# Fitting a nanobody to Hypoxic response protein 1

How can a binder cover nonpolar side chains when charged groups and backbone sit right beside them? This site on Hypoxic response protein 1 mixes all three across strands, loops and a short stretch of helix, and any polar group that is shut away from water needs a new partner.

Target sequence: MKVRDVMSEEVECVRPDTPILEAAKIMQKSDVGSVPVCDNKRLLGIVTDRDIVVRGIASHGNPMSLNAGQVMSTDVVTVAPDTDVHQASALMSDHQVRRLPVVERGEICGMLALGDLAVERVHVNEAGEALSDISHGIQH

Starting nanobody: QLQLVESGGGLVQAGGSMRLSCAASGSISDTIMGWHRQAPGKQRELVAAIYDKYPNYDDSVKGRFTISRDNTKNTVYLQMNSLKVEDTAVYYCARYDYDDGQQRYWGQGTQVTVSS

A model of the two together, with the target as the first chain:
């Protein structure tokens, strides 16, 4: 199973000049803890709710004057659409991230969330439980 | 082949200032450029990065270091003020590229040593 098979293809990026307040509103509206920062689909970085709190609000400056490019993380782990989902899951675990940008030929083409992988795990477990119940025989 | 060459490192007393330069063999316009550092026995860590006019900094250097760029000279700078002994490291220039897991192109590094 490849990342392209489970990824979200509708990627909502912010620009580096997007105010952090607007980035926070997008996070709230979409119920996500991070958003990619892009310029014409080119990935520049990731801004997280933690970045906004730590670097934006706790900075002693005016947080309304800060933009996504000023608080984003540029040490971003990415995957390709053809990456195996088990490898992507391992990358999420190793780097302690819940979302990975999916990049092909320098352009962001999707987002892979831990929830996308968890739904697949739940589906497999449900099928396994059904087979276990049949195999053990429900005794009446 | 993109080449990145750092210069400007050396020995400086604590509280002093130093400016690092990174010359690129090709255009750096519309790219993300940055500086990382590695102290002996430690992992390489981000110091500062810049896209266009948008710099960002690790919390340990914010307010003391300034990253800037001159696209006409294909050069990136790191102005380091109020230097501390903890800033002692090899400083590497980087260009960020997220294509298919490739993260960065690196320079060879320049040593910065801050003495007490």
């Amino acid at each position: 199973m490849k990342v392209r098979d489970v990824m979200s293809e509708e990627v909502e990026c912010v620009r580096p000049d997007t105010p952090i307040l607007e980035a926070a509103k997008i996070m709230q509206k979409s119920d996500v803890g991070s958003v990619p920062v892009c310029d014409n689909k080119r990935l520049l970085g990731i801004v997280t709710d933690r970045d906004i709190v730590v670097r934006g609000i706790a900075s002693h400056g005016n947080p309304m004057s800060l933009n996504a490019g000023q608080v984003m993380s540029t040490d971003v782990v990415t995957v390709a659409p053809d990456t195996d989902v088990h490898q992507a899951s391992a990358l999420m675990s190793d780097h302690q991230v819940r979302r990975l940008p999916v990049v092909e030929r320098g352009e962001i083409c999707g987002m892979l969330a831990l929830g996308d992988l968890a739904v697949e795990r739940v589906h497999v477990n449900e099928a396994g439980e059904a087979l276990s119940d049949i195999s053990h025989g429900i005794q009446h | 082949q993109l080449q990145l060459v750092e210069s400007g490192g050396g020995l400086v007393q604590a509280g002093g200032s130093m400016r690092l330069s990174c010359a690129a063999s090709g255009s750096i316009s519309d790219t993300i450029m940055g500086w990382h550092r590695q102290a002996p026995g430690k992992q390489r860590e981000l110091v500062a990065a810049i896209y266009d006019k948008y710099p960002n900094y690790d919390d340990s250097v914010k307010g003391r270091f300034t990253i800037s760029r001159d696209n006409t000279k294909n050069t990136v700078y790191l102005q380091m003020n109020s230097l501390k002994v903890e800033d002692t490291a090899v400083y590497y220039c980087a260009r960020y590229d997220y294509d298919d897991g490739q993260q960065r192109y690196w320079g060879q590094g320049t040593q910065v040593t801050v003495s007490s």

The structures and binding effects here are model predictions, and experiments might show something different. Residues are numbered sequentially along each chain, not by an antibody scheme. Each candidate is made from and compared with the template, the best design so far.

## CDR2 and CDR3 along the helix and strands

What happens with N56Q/D100P?

The candidate ranks far worse. In the template, binder N56 hydrogen-bonds to the backbone of target G69 and lies against Q70, while binder D100 grazes target A80, V103 and E104. The candidate has no reliable pose, so contacts cannot explain the loss.

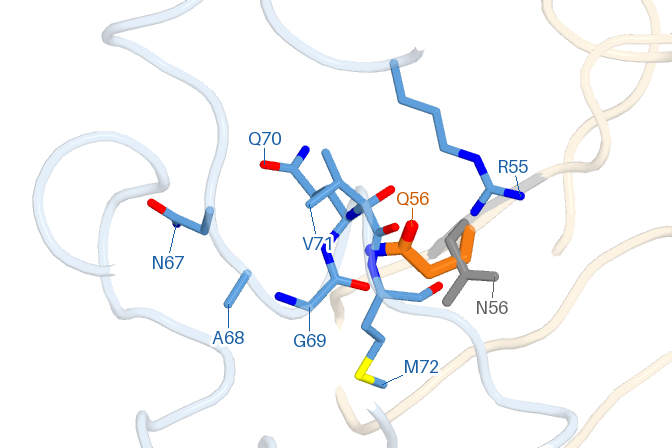
N56Q laid onto the earlier pose near target G69, Q70 and M72, with the old side chain gray, the new one orange and target residues blue. These views use one predicted model apiece and draw its polar contacts as dashes; only those that persist from model to model count as bonds in the text.

How does Y98F/D100E fare?

Predicted affinity is lower. Binder Y98 rests on target L43, L44 and V76 and hydrogen-bonds to the backbone of L44 and T74. Phenylalanine lacks the hydroxyl, a plausible cost, but the new pose is uncertain and the longer acid at 100 may contribute.

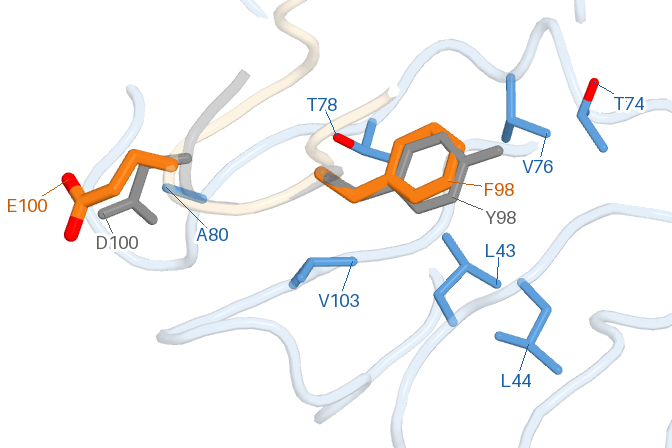
Y98F/D100E beside target L43, L44, T74, V76 and A80.

What does D99S/G101R do?

It underperforms in silico. Binder D99 hydrogen-bonds to the backbone of target R105 and G106, and binder G101 brushes target T78. Losing an acid and adding a bulky cation could disturb this loop, though no dependable structure shows how.

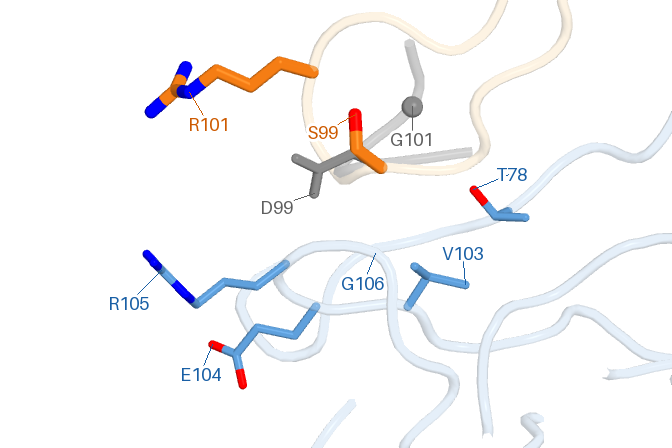
D99S/G101R near target T78, R105 and G106.

And N56Q by itself?

Predicted binding is reduced. Glutamine carries its amide one carbon farther out than asparagine, which may spoil the bond to target G69 in this template. With the candidate's placement unresolved, that remains an inference.

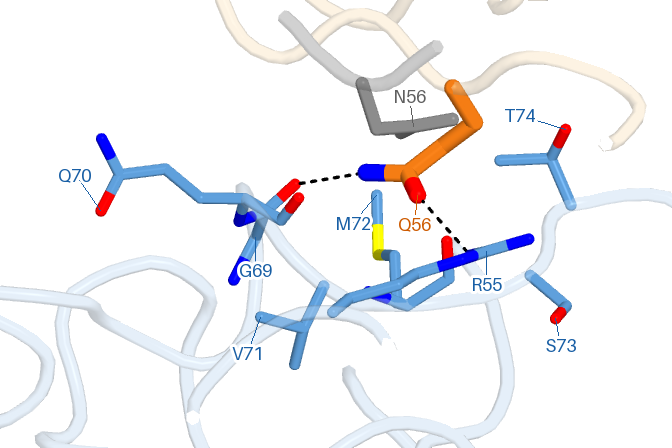
N56Q beside target R55, G69, Q70 and M72.

## CDR1 and its neighboring loops

What comes of T31Y/D100P?

The candidate ranks better and becomes the template. Binder T31 only skims target R42, whereas Y31 lies against it. Binder P100 settles on target V79, A80 and V103, a nonpolar patch that should suit proline more than aspartate.

Binder Y98 also gains a backbone hydrogen bond to target T78, and binder R104 bonds to the target T74 backbone. Packing is lost between binder A49 and target T74, and between binder D99 and target R105. Neither change can take sole credit.

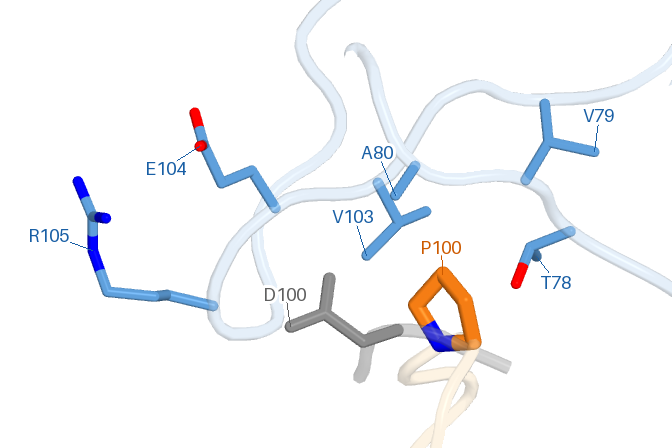
D100P beside target V79, A80 and V103.

Where does I32Y/P100A land?

Its predicted affinity is much lower, and its pose is unreliable. Binder I32 sits against target L44 and T74, where tyrosine may be too large. Alanine at 100 also gives up the ring that covers target V79, A80 and V103.

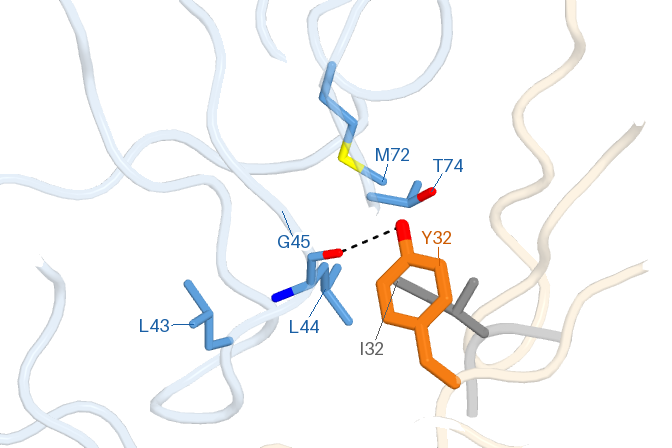
I32Y near target L44, M72 and T74.

How about I32E/Y51W?

This pair ranks far worse. Glutamate would bring a charge to nonpolar target L44. Binder Y51 touches target P16, D39 and L44 and hydrogen-bonds to D39, an arrangement tryptophan may not reproduce. Without a trustworthy pose, either explanation is possible.

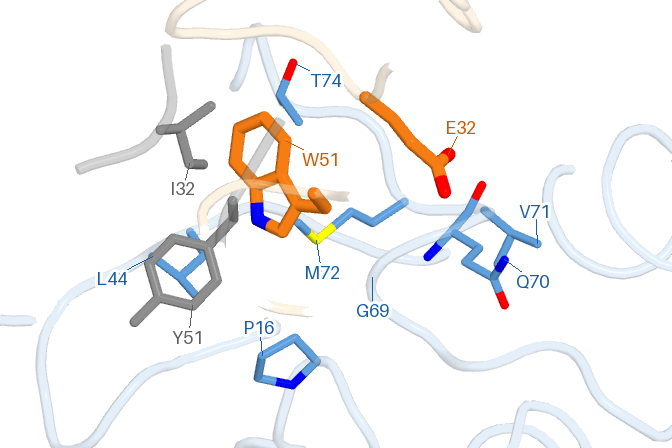
I32E/Y51W near target P16, L44, M72 and T74.

What is the effect of Y31E/R104V?

Predicted binding is greatly reduced. The changes remove the ring that meets target R42 and the arginine that bonds to the target T74 backbone. An acid near R42 might look attractive, but any benefit is apparently outweighed, and the candidate cannot be placed with confidence.

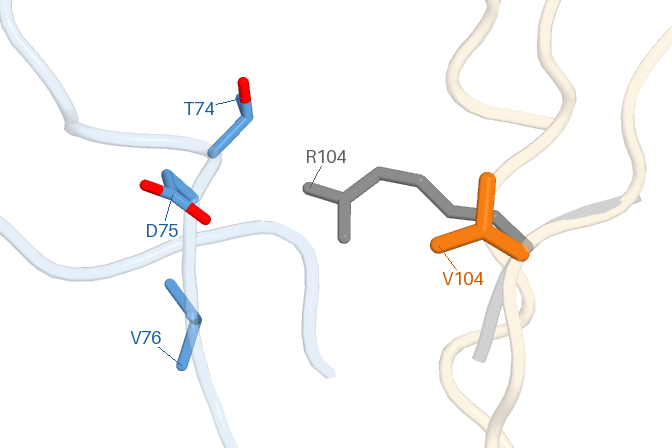
R104V laid onto the earlier pose beside target T74, D75 and V76.

## Around target R42, Q70 and T78

What follows from D30G/N56Q?

It outperforms the template in silico, and both changes carry forward. Binder G30 keeps the backbone hydrogen bond to target R42. In the outgoing template, binder N56 only leans on target Q70, whereas Q56 bonds to the backbone of G69, Q70 and M72. Binder Y54 also moves its contact from target D17 to Q70.

The longer amide seems useful here, yet N56Q alone ranks worse in the starting design. Its value may depend on the surrounding changes, or G30 may supply the gain.

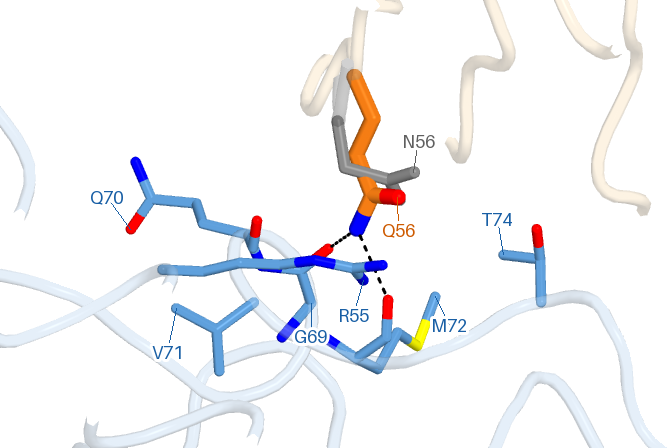
N56Q with target G69, Q70 and M72.

Does G30E alter the ranking?

Yes, it ranks worse. Binder E30 retains the backbone bond to target R42 and adds packing against it, so the contacts do not explain the decline. Glycine may simply let CDR1 bend more comfortably.

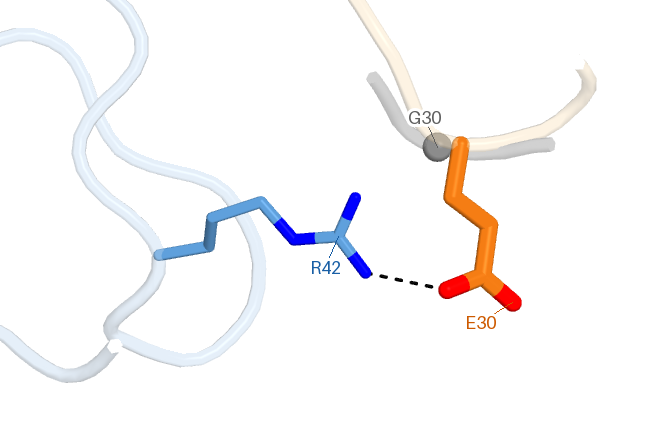
G30E next to target R42.

How does the design respond to D99A?

Predicted affinity is lower. Binder D99 hydrogen-bonds to the backbone of target G106, while alanine merely grazes target T78. The bond from binder Q103 to T78 also disappears, suggesting that aspartate helps organize this part of CDR3.

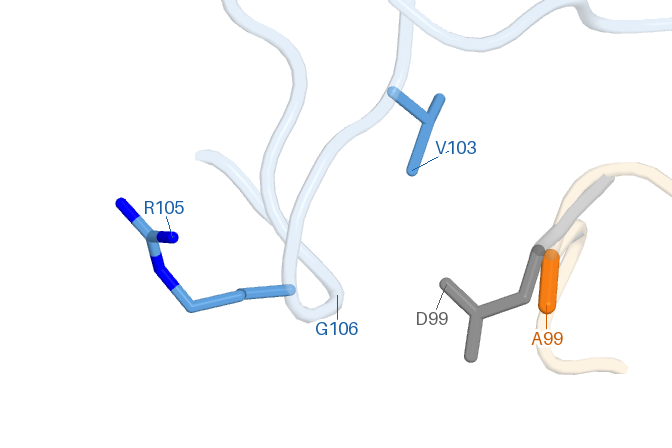
D99A near target V103, R105 and G106.

## The nonpolar patches at target L44 and V79

What about Y31W/Y98I?

The candidate underperforms by a wide margin in silico and has no settled pose. Binder Y98 spans target L43, L44, T74 and V76. Isoleucine offers neither its flat ring nor its hydroxyl for the target backbone, although the larger tryptophan near target R42 may share the blame.

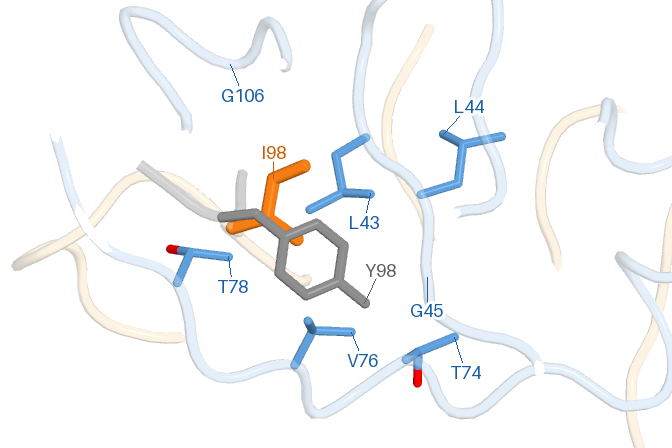
Y98I among target L43, L44, T74 and V76.

How does G30N/P100G compare?

It ranks far worse. Binder P100 covers target T78, V79, A80 and V103, and glycine would remove that surface while loosening the loop. The pose is uncertain, and the effect of asparagine at 30 cannot be separated out.

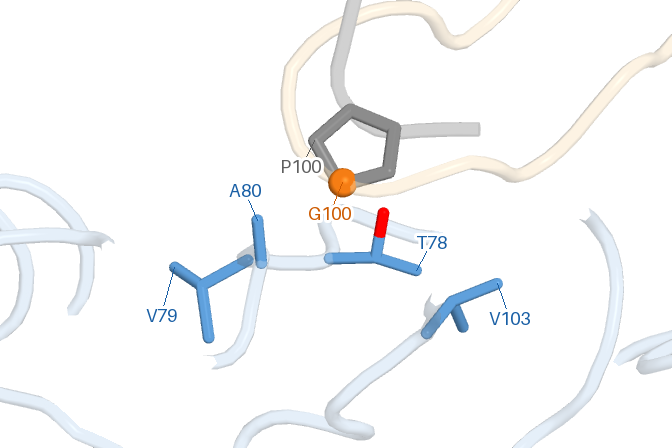
P100G beside target T78, V79, A80 and V103.

What does I32V bring?

Predicted binding is greatly improved, making this the new template. Both isoleucine and valine rest on target L44, so the contacts leave the size of the gain unexplained. Perhaps a branched nonpolar side chain with one less carbon lets its neighbors seat more easily.

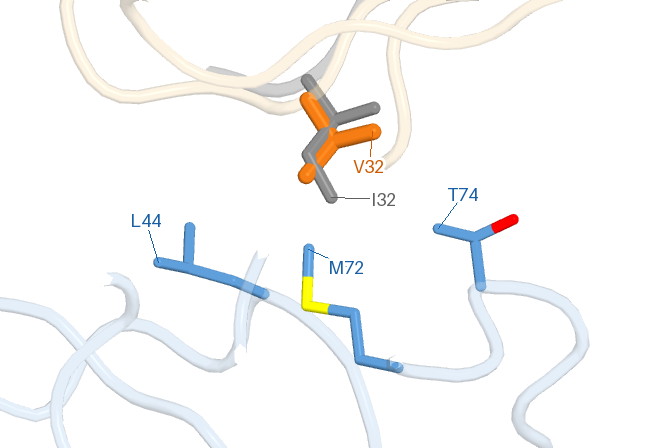
I32V near target L44, M72 and T74.

## The rim of the interface

What happens with R104G?

Predicted affinity is much lower. Binder R104 bonds to the target T74 backbone and forms a salt bridge with D75, while glycine makes no lasting contact. The pose shifts, and binder Q56 and Q103 lose their bonds to target G69 and T78, respectively. The arginine appears to help orient the whole nanobody.

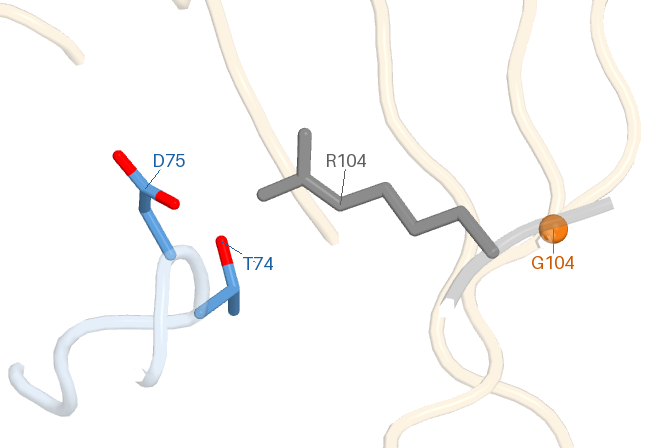
R104G beside target T74 and D75.

How does Q56N/P100L turn out?

It ranks worse. Binder N56 remains well connected, bonding to target R55 and the backbone of Q70 and M72. Binder L100, however, fails to hold proline's patch, and binder Y98 and Q103 lose their bonds to target T78. This hints that proline's shape matters beyond its nonpolar character, though the pair does not isolate it.

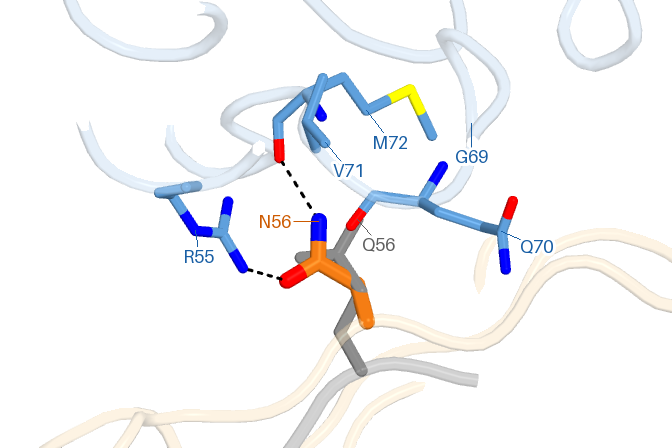
Q56N with target R55, G69, Q70 and M72.

What is the result of S29D?

Predicted binding is essentially unchanged, and the template stays. Serine and aspartate each make only glancing contact with target R42, so the new charge probably lies too far out to matter. An added bond from binder Q56 to target R55 brings no evident advantage.

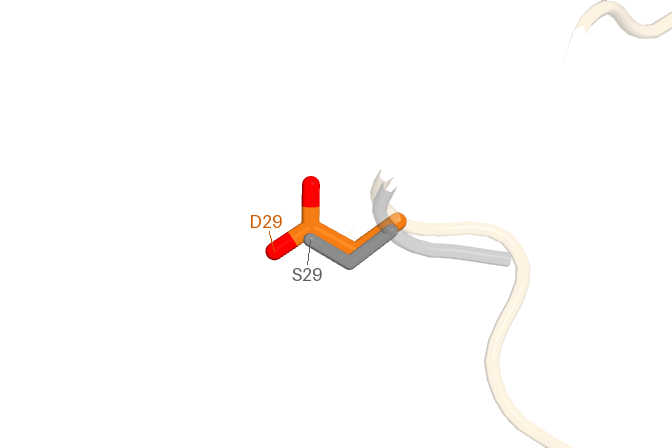
S29D, with no target residue close enough to be drawn.

Where does Y31F/Y54F stand?

It ranks about the same and is not carried forward. Binder F31 still lies on target R42. Binder F54 keeps tyrosine's contacts with target D17, N67 and Q70 and adds P16 and G69. The rings seem to matter more than the hydroxyls at these positions.

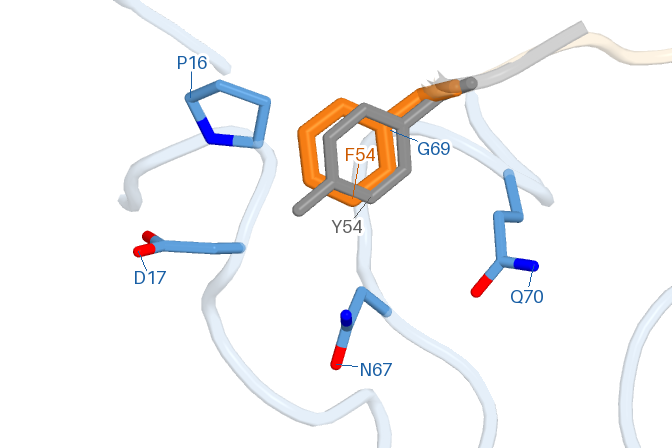
Y54F among target P16, D17, N67, G69 and Q70.

## The whole interface

The best design carries D30G/T31Y/I32V/N56Q/D100P. It ranks far better than the start and has a confidently predicted interface.

Final nanobody: QLQLVESGGGLVQAGGSMRLSCAASGSISGYVMGWHRQAPGKQRELVAAIYDKYPQYDDSVKGRFTISRDNTKNTVYLQMNSLKVEDTAVYYCARYDYDPGQQRYWGQGTQVTVSS

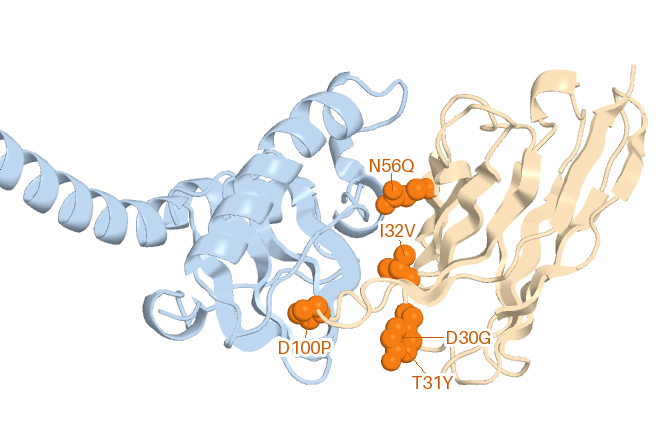
The final complex, with the target pale blue, the binder pale orange and side chains that differ from the start as orange spheres.

What does this target want from a binder?

In CDR3, the predictions favor Y98, which combines nonpolar packing with bonds to the target backbone, and P100 on the patch formed by target V79, A80 and V103. The evidence for both comes from contacts and paired changes. Single changes support keeping binder D99 and especially binder R104, which reaches target T74 and D75.

In CDR1, they favor a compact valine at 32 against target L44, an aromatic ring at 31 against target R42, and glycine over glutamate at 30. In CDR2, the best design uses Y51 to bond to target D39, a ring at 54, and an amide at 56 facing the target backbone, with the preferred amide length apparently depending on context.

The predictions argue against stripping the side chains from binder positions 99 and 104. Less directly, they disfavor bulk or charge at 32 and replacing Y98 or P100. Extra contacts alone are a poor guide: G30E adds some and ranks worse, while I32V adds none and ranks far better.